# Reshaping a nanobody against a Lentzea protein

Our target is a putative peptidoglycan binding domain-containing protein from Lentzea, possibly just one domain of it.

Target sequence: MTDDWGDEGELSRSTFPNSSATGIWQKVLYADGYLTVNDIDCRFGPGTESATIRWQAARGLGDDGRVGPLTFGRADNQLRATSDPEIFRYDGTNHDEYFLRVNGRYELFPGHVAYYRSISSAC

Starting nanobody: QVQLQESGGGLVQAGGSLRLSCAASGSISRFKYMGWYRQAPGKQRELVAVIYNSFTLAADSVKGRFTISRDNAKNTVYLQMDSLRPEDTAVYYCNAGPGVYSADEYWGQGTQVTVSS

The two are predicted to dock like this:
Amino acid sequence: MTDDWGDEGELSRSTFPNSSATGIWQKVLYADGYLTVNDIDCRFGPGTESATIRWQAARGLGDDGRVGPLTFGRADNQLRATSDPEIFRYDGTNHDEYFLRVNGRYELFPGHVAYYRSISSAC
Amino acid sequence: QVQLQESGGGLVQAGGSLRLSCAASGSISRFKYMGWYRQAPGKQRELVAVIYNSFTLAADSVKGRFTISRDNAKNTVYLQMDSLRPEDTAVYYCNAGPGVYSADEYWGQGTQVTVSS
Repeated sequence: MTDDWGDEGELSRSTFPNSSATGIWQKVLYADGYLTVNDIDCRFGPGTESATIRWQAARGLGDDGRVGPLTFGRADNQLRATSDPEIFRYDGTNHDEYFLRVNGRYELFPGHVAYYRSISSAC
Repeated sequence: QVQLQESGGGLVQAGGSLRLSCAASGSISRFKYMGWYRQAPGKQRELVAVIYNSFTLAADSVKGRFTISRDNAKNTVYLQMDSLRPEDTAVYYCNAGPGVYSADEYWGQGTQVTVSS
């Protein structure tokens, strides 16, 4: 598998709802203008589900609010390499967001992770 | 255990410059990320700039005005602050850690920067 966003299974309100993977997805939603920065709390709640449905609908995907391989795969099209081999930029409609890719997995970027760990244990 | 100590803060007029330093009590060469955060009274702590390996990123509010750098030989991280504005007034904190998979992160005690109009 050439990307690992969905390797742990799909994200939803009922599957992996409190996780760093949810935080990564919330940053994608924020970058594309479906969430605010205050919504990035690594907890997949009703607001994240609603934003996911709208994100999927705008892209012609099944808009079930569940983040599986097709949803992650569409988002992967917006990732760009940077000068550091571990850092990738998501080119969002509203914001650029940065992620690490370490050992084949996408992770929250540490500059933001240090902040988020100070305010949310789910991340 | 590494201790971080910020210095270089103070009072400066708008448009001025300051250079903050963050000295570590031990080697920082193992730390993949180092950063600067700030907290104004009544506000949440916010990211100012981070360096990961040699990649740097600055918050949009300070992009083009603030530059982060590190000197592993001196075990020091710097924040060069130019074109300072009153809204930059805050306590500035240095932060460092070994990477994504470590729960350990280190914080300094903070240094006050006050920008008068």

Numbering runs sequentially along each chain, without an antibody scheme. Every structure and binding outcome here is computed, not measured.

The target's site spans loops at 82–86 and 109–112, neighbouring strands and a helical stretch at 113–115. Its Ile87, Tyr98, Leu100, Phe109 and Pro110 offer a hydrophobic surface, edged by acidic Asp84 and Glu86. The nanobody meets it with all three CDR loops and some framework. The starting design is our first running best.

## 1. Binder positions 52, 100 and 103

Could Tyr52→Leu/Val100→Ile/Ala103→Asn boost binding? No, predicted binding falls sharply.

Tyr52, in CDR2, hydrogen-bonds to the target's Glu86 and rests against its Ile87, Leu100, Phe109 and Pro110. Leucine has neither ring nor hydroxyl, a plausible cause. In CDR3, Val100 touches the target's Leu100 and Pro110, while Ala103 has no regular partner. The variant finds no reliable pose, so we cannot read new contacts.

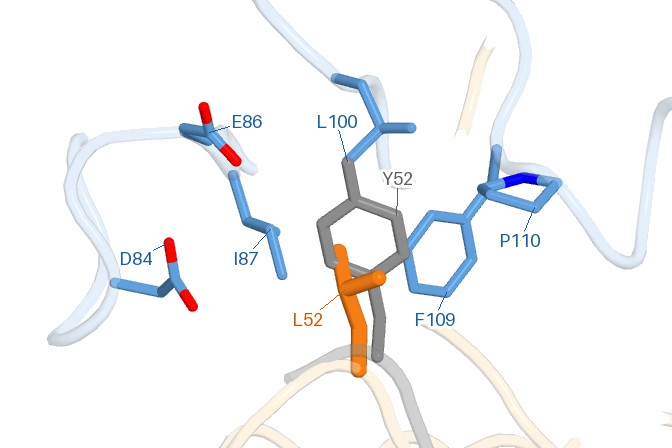
Tyr52→Leu near the target's Glu86, Ile87 and Phe109, with the old side chain gray, the new one orange and target residues blue. In every panel, a dashed line is a polar contact in that particular model; the discussion ignores those that don't recur across predictions.

## 2. Binder positions 33, 50 and 52

True or false: does Tyr33→Ser/Val50→Thr/Tyr52→Asp weaken the binder? True, it is predicted to be much weaker.

Tyr33, in CDR1, covers the target's Pro110, and Val50, in CDR2, meets its Phe109 and Gly111. All three swaps trade hydrophobic surface for polar groups, and aspartate may also repel the target's Glu86. No convincing complex emerges.

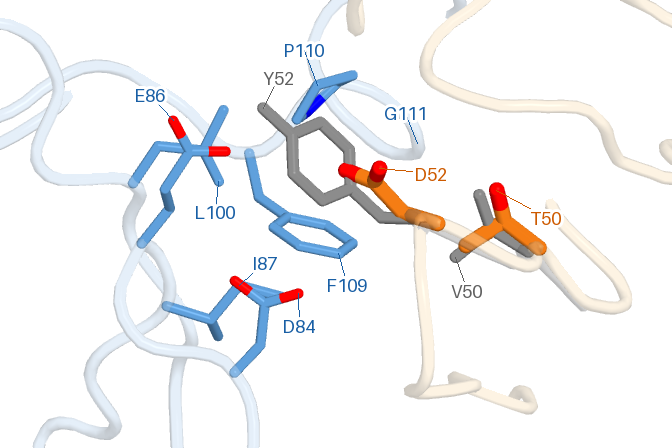
Tyr52→Asp/Val50→Thr beside the target's Glu86, Phe109 and Gly111.

## 3. Binder positions 50, 55 and 101

Would you call Val50→Asp/Phe55→Tyr/Tyr101→Arg a gain, a loss or neutral? A large predicted loss, with placement uncertain.

Phe55, in CDR2, nestles among the target's Thr82, Ile87, Tyr98 and Phe109. Tyrosine keeps that ring, so the charge placed against the target's Phe109 by Asp50 seems the likelier offender. Arginine also replaces Tyr101, a CDR3 residue hydrogen-bonded to the backbone of the target's Val102.

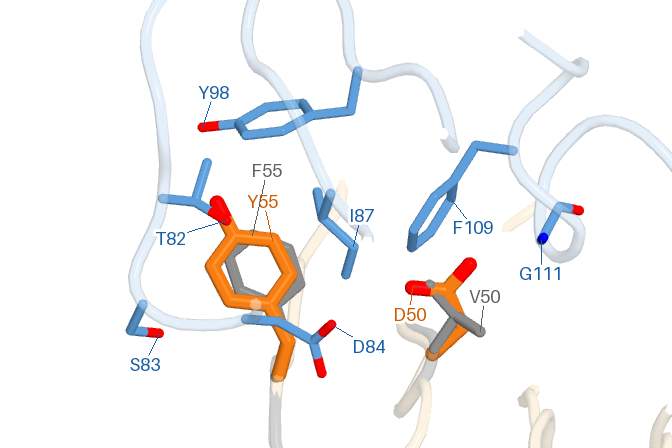
Phe55→Tyr/Val50→Asp with the target's Ile87, Tyr98 and Phe109.

## 4. Binder positions 32, 52 and 57

A quick check on Lys32→Arg/Tyr52→Leu/Leu57→Met: gain, loss or wash? A heavy loss, as modelled, and no dependable pose.

Arginine could preserve CDR1's salt bridge to the target's Glu86, and methionine could still cover its Tyr98 and Phe109 from CDR2. With two such mild swaps, suspicion returns to the missing Tyr52.

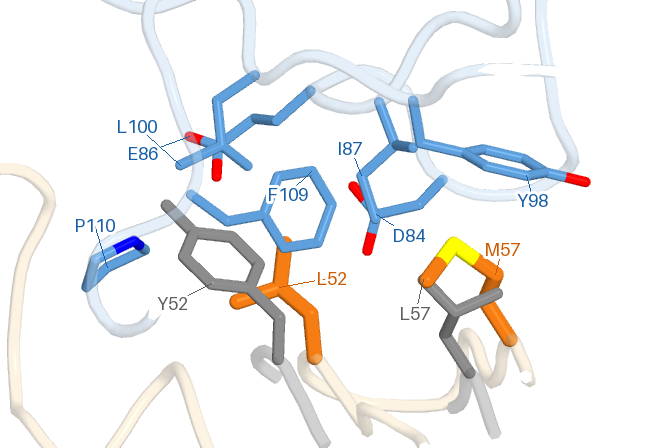
Tyr52→Leu/Leu57→Met near the target's Glu86, Tyr98 and Phe109.

## 5. Binder positions 52 and 102

Might Tyr52→Ser/Ser102→Ile tighten the grip? No, computed binding is far poorer, and the pose is unresolved.

The binder's Ser102, in CDR3, has no lasting contact to lose. Serine at 52 keeps a hydroxyl, but is probably too short to reach the target's Glu86 or fill the space over its Ile87 and Phe109.

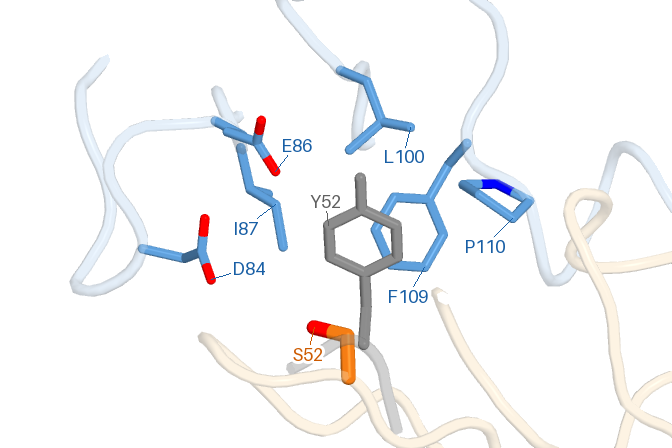
Tyr52→Ser facing the target's Glu86, Ile87 and Phe109.

## 6. Binder positions 55 and 57

Is it true that Phe55→Asn/Leu57→Ile makes a weaker binder? Yes, far weaker in the prediction.

Both original side chains lean on the target's Tyr98 and Phe109. Isoleucine stays hydrophobic, but asparagine offers a small polar amide where a ring was, which probably suits this patch poorly. The binder settles nowhere with confidence.

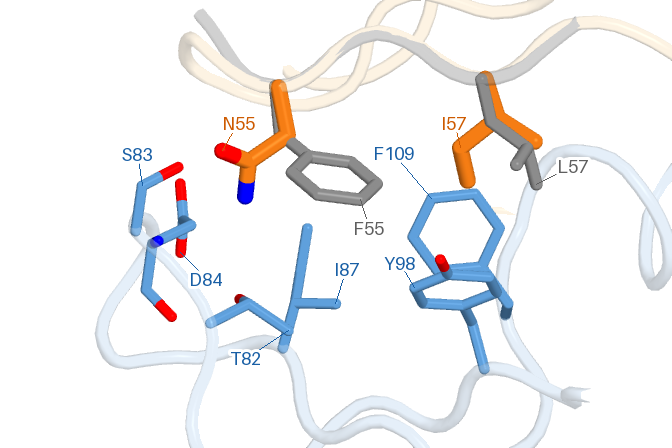
Phe55→Asn/Leu57→Ile beside the target's Ile87, Tyr98 and Phe109.

## 7. Binder positions 33, 55 and 101

Where does Tyr33→Phe/Phe55→Gly/Tyr101→Ser belong: gain, loss or neutral? It is a major predicted loss, without a trustworthy pose.

Phenylalanine retains a ring for the target's Pro110. Glycine, however, removes the whole side chain facing the target's Ile87 and Tyr98, and serine removes the ring beside its Val102. We cannot separate these effects.

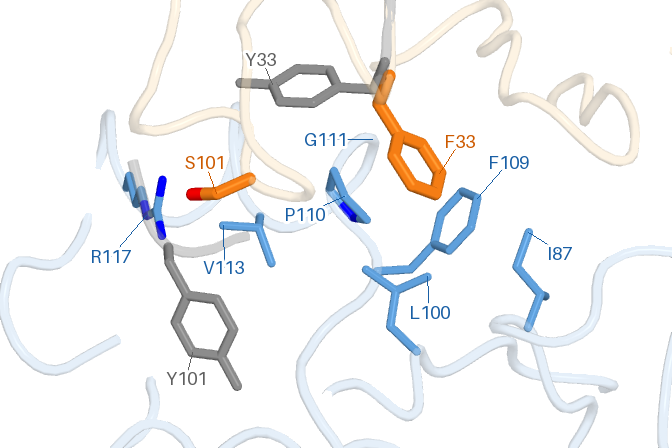
Tyr101→Ser/Tyr33→Phe with the target's Leu100, Phe109 and Pro110.

## 8. Binder positions 52 and 95

Gain, loss or wash for Tyr52→Leu/Asn95→Leu? A steep computed loss, again with no clear placement.

Asn95, at the base of CDR3, only grazes the target's Ala114. Leucine at 52 has now fared badly with three different sets of companions, suggesting that hydrophobicity alone cannot replace tyrosine's flat ring and hydrogen bond.

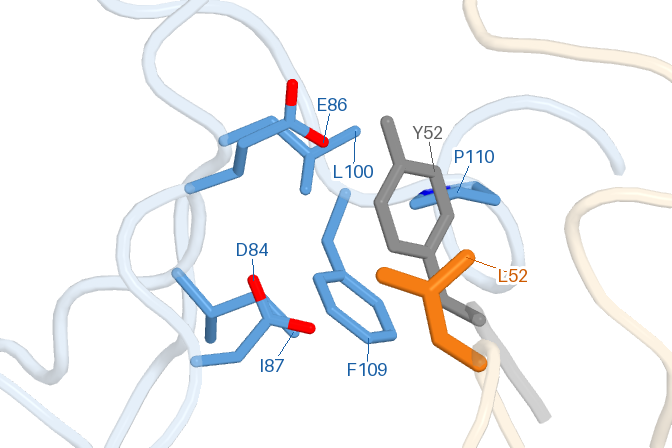
Tyr52→Leu against the target's Glu86, Leu100 and Phe109.

## 9. Binder positions 55, 95 and 101

Could Phe55→Leu/Asn95→Ser/Tyr101→Leu raise affinity? No, expected affinity drops a long way.

Two rings become branched chains, one facing the target's Ile87 and Tyr98, the other its Val102. A poorer fit at either could matter more than the marginal contact at 95, though no pose is firm enough to tell.

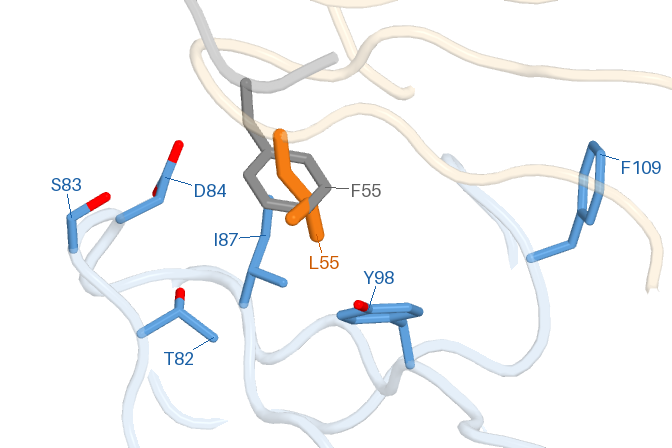
Phe55→Leu near the target's Thr82, Ile87 and Tyr98.

## 10. Binder positions 52 and 55

True or false: does Tyr52→Thr/Phe55→Lys loosen binding? True, and greatly, in a prediction that leaves the pose undecided.

Lysine might seem to suit the target's nearby Asp84, but Phe55's partners are mostly hydrophobic. Removing both CDR2 rings probably uncovers the target's Ile87 and Phe109, which they share.

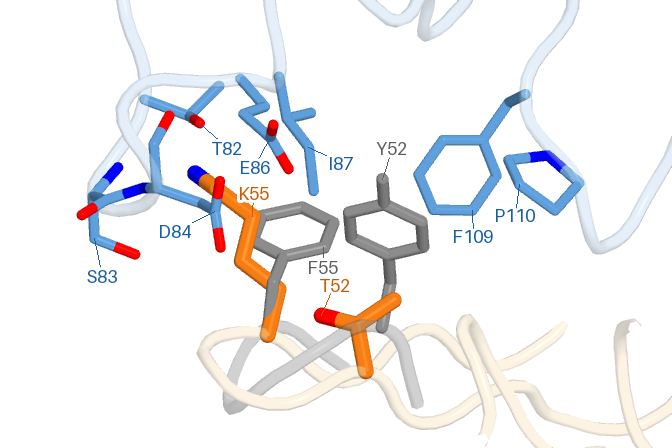
Tyr52→Thr/Phe55→Lys with the target's Asp84, Ile87 and Phe109.

## 11. Binder positions 55, 95 and 105

How would you class Phe55→Ser/Asn95→Ile/Glu105→Phe: gain, loss or neutral? A large modelled loss, with no credible docking.

Asn95 and Glu105, both in CDR3, merely brush the target's Ala114. Making them hydrophobic apparently cannot repay the loss of Phe55's ring against the target's Ile87 and Tyr98, and may do harm of its own.

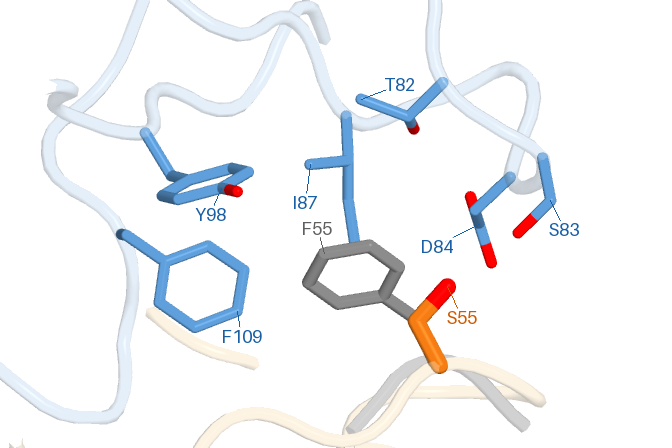
Phe55→Ser beside the target's Thr82, Ile87 and Tyr98.

## 12. Binder positions 52, 53 and 55

What about Tyr52→Val/Asn53→His/Phe55→Asn: gain, loss or wash? A severe predicted loss.

Both CDR2 rings go, along with the hydroxyl that reaches the target's Glu86. Between them, Asn53 hydrogen-bonds to the target's Asp84, and bulkier histidine may not match that geometry. No stable placement appears.

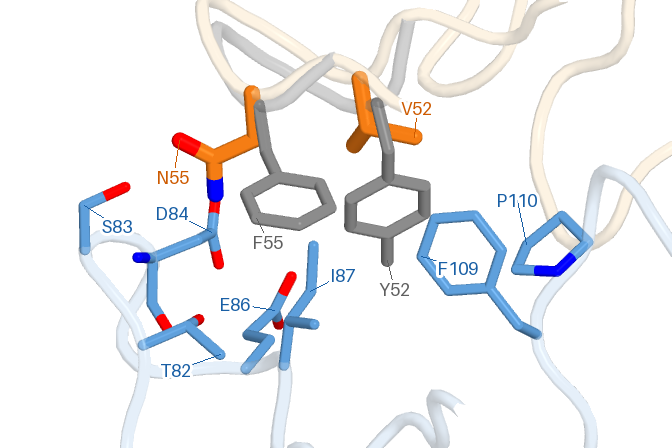
Tyr52→Val/Phe55→Asn near the target's Glu86, Ile87 and Phe109.

## 13. Binder positions 50, 52 and 57

Can Val50→His/Tyr52→Ile/Leu57→Ile strengthen binding? No, computed binding is much worse, with an uncertain pose.

All three positions touch the target's Phe109. Histidine may crowd it, while isoleucine at 52 cannot hydrogen-bond to the target's Glu86. The starting design remains the running best.

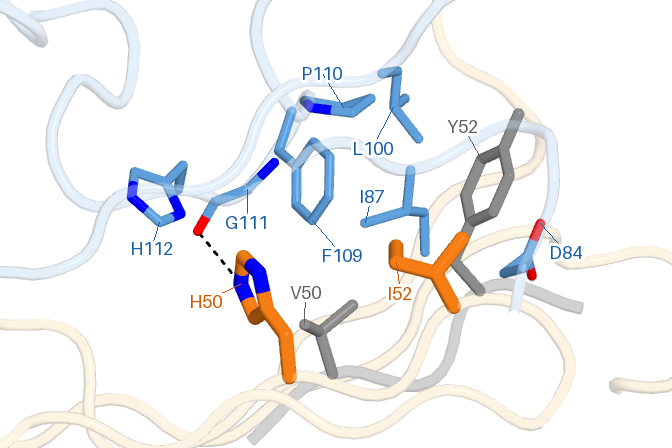
Tyr52→Ile/Val50→His with the target's Phe109, Pro110 and Gly111.

## 14. Binder positions 99, 100 and 105

True or false: does Gly99→His/Val100→Pro/Glu105→Asp weaken the binder? False, it is predicted to be stronger, and all three swaps carry forward in the new running best.

The pose shifts. Where Val100 met the target's Leu100 and Pro110, proline meets its Phe109 and Pro110. Neither His99 nor Asp105 holds a steady contact, but the binder's Tyr101 gains the target's Leu108 and Phe109. In exchange, the binder's Tyr37 and Val50 let go of the target's Gly111, and Tyr52 leaves the target's Pro110.

Adding proline and removing glycine may stiffen CDR3 into a useful shape, though no single swap can take the credit.

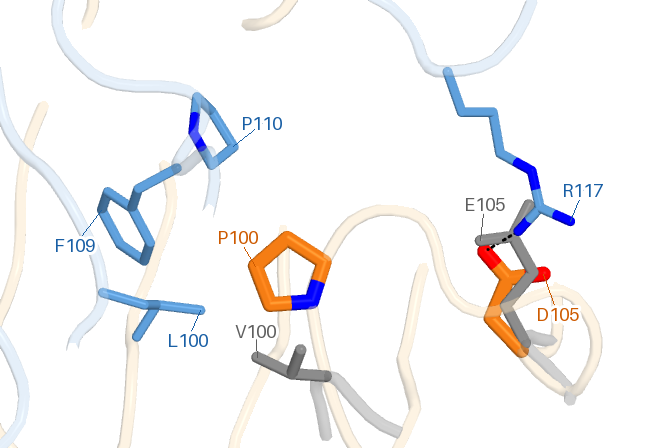
Val100→Pro/Glu105→Asp with the target's Leu100, Phe109 and Pro110.

## 15. Binder positions 57, 100 and 101

Is Leu57→Ile/Pro100→Trp/Tyr101→Leu a gain, a loss or neutral? A large predicted loss against the new running best.

As the pose moves, Ile57 keeps the target's Tyr98 and adds its Phe109. Yet tryptophan, for all its bulk, holds neither of Pro100's contacts. Tyr101 had spread across the target's Leu108, Phe109, Pro110, Tyr115 and Tyr116, whereas leucine reaches only its Glu107. The binder's Tyr52 also stops resting on the target's Glu86. Loop shape may matter more here than side-chain size.

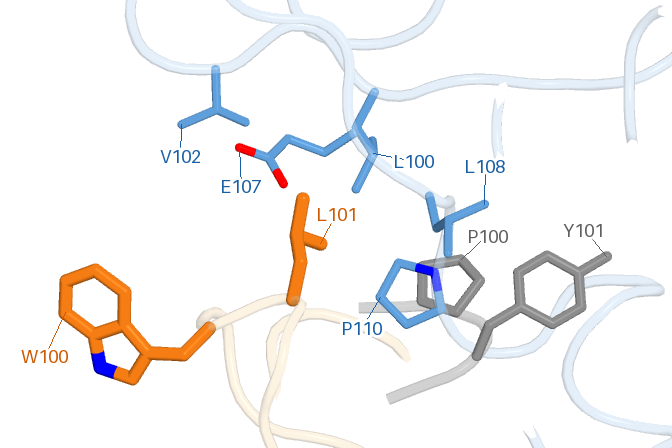
Tyr101→Leu/Pro100→Trp near the target's Leu100, Glu107 and Pro110.

## 16. Binder positions 52, 101 and 102

A quick call on Tyr52→Thr/Tyr101→Phe/Ser102→Asn: gain, loss or wash? A big loss in modelled binding.

Thr52 hydrogen-bonds to the target's Asp84 but surrenders tyrosine's hydrophobic contacts and its bond to the target's Glu86. Phe101 loses Tyr101's partners, and position 102 still has none. In the shifted pose, the binder's Asn53 releases the target's Asp84 and Phe55 leaves the target's Phe109. New contacts, from the framework to the target's Tyr115 and from Ser54 to the target's Ser83, apparently do not compensate.

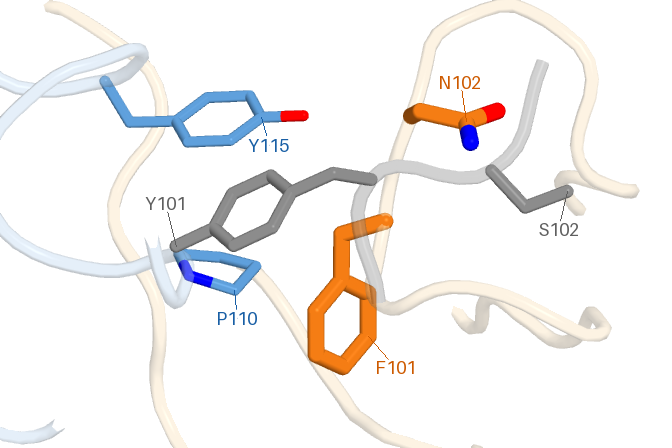
Tyr101→Phe/Ser102→Asn with the target's Pro110 and Tyr115.

## 17. Binder positions 97 and 101

Could Gly97→Ala/Tyr101→Ser boost binding? Yes, predicted binding improves, and both swaps join the running best.

Ser101 trades tyrosine's broad contact for a hydrogen bond to the target's Glu107, while Ala97, also in CDR3, just skims the target's His112. The pose shifts: the binder's Tyr33 now lies against the target's Gly111 and His112, and Tyr37 bonds to that histidine's backbone. The binder's Phe55 loses the target's Phe109, and Pro100 loses the target's Pro110.

The smaller side chain may let the binder settle around the target's loop, though alanine could contribute too. Ser101 also appeared in variant 7, but with a different CDR3 and without Phe55, so context seems to matter.

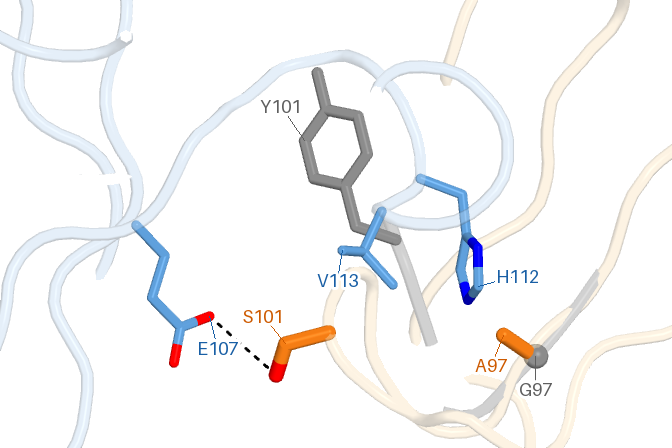
Tyr101→Ser/Gly97→Ala beside the target's Glu107, His112 and Val113.

## 18. Binder positions 52, 53 and 105

True or false: does Tyr52→Asp/Asn53→His/Asp105→Lys make a weaker binder? True, much weaker by prediction, with no reliable pose.

Aspartate replaces the Tyr52 ring with a negative charge near the target's Asp84 and Glu86, and histidine endangers Asn53's bond to that same Asp84. The binder's Asp105 now hydrogen-bonds to the target's His112, so reversing its charge may cost a further contact.

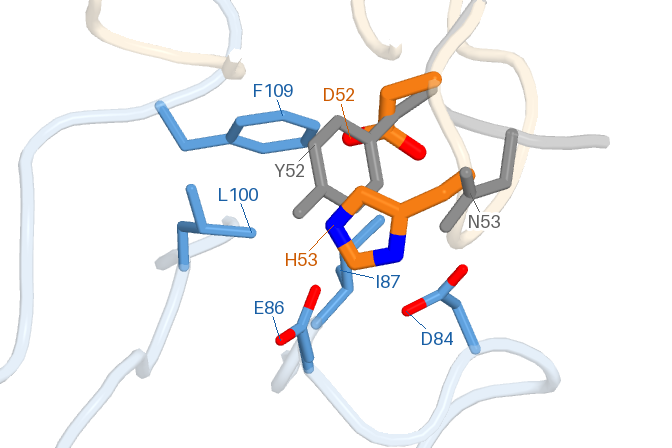
Tyr52→Asp/Asn53→His facing the target's Asp84, Glu86 and Ile87.

## What the target wants

The overall best is variant 17, carrying Gly97→Ala/Gly99→His/Val100→Pro/Tyr101→Ser/Glu105→Asp. Its interface is confidently modelled, and its predicted binding is far better than the starting design's.

Final nanobody: QVQLQESGGGLVQAGGSLRLSCAASGSISRFKYMGWYRQAPGKQRELVAVIYNSFTLAADSVKGRFTISRDNAKNTVYLQMDSLRPEDTAVYYCNAAPHPSSADDYWGQGTQVTVSS

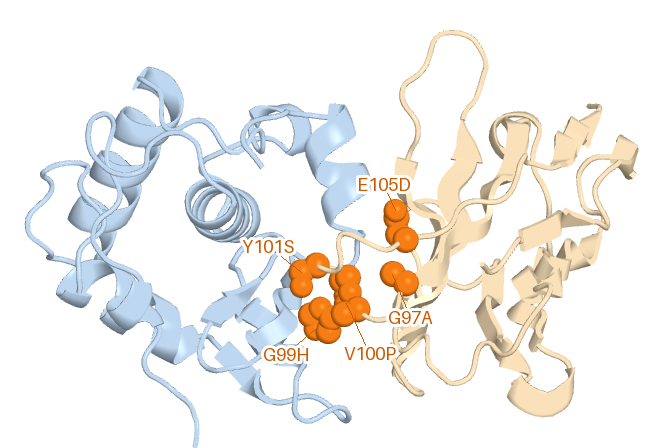
The whole final complex, with the target pale blue, the binder pale orange and side chains that differ from the start as orange spheres.

The predictions favor an aromatic core in CDR2: Tyr52 covering the target's Ile87, Leu100 and Phe109 while bonding to its Glu86, and Phe55 against its Ile87 and Tyr98. Around these, they favor hydrophobic Val50 and Leu57 by the target's Pro110, positive Lys32 for its Glu86, and polar Asn53 for its Asp84. The binder's Tyr33 and Tyr37 supply hydrogen bonds to the backbone of the target's His112.

In CDR3, they favor a compact, probably stiffer loop. His99 rests on the target's Leu100 and Val102, and Pro100 covers the target's Leu100 and Phe109 while its backbone bonds to the target's His112 and Val113. Small, polar Ser101 serves the target's Glu107, and Asp105 serves the target's His112.

The predictions argue against replacing Tyr52 or Phe55, placing charges on the hydrophobic patch, or putting tryptophan at binder position 100. Because every variant combines swaps, these position-by-position preferences remain inferences.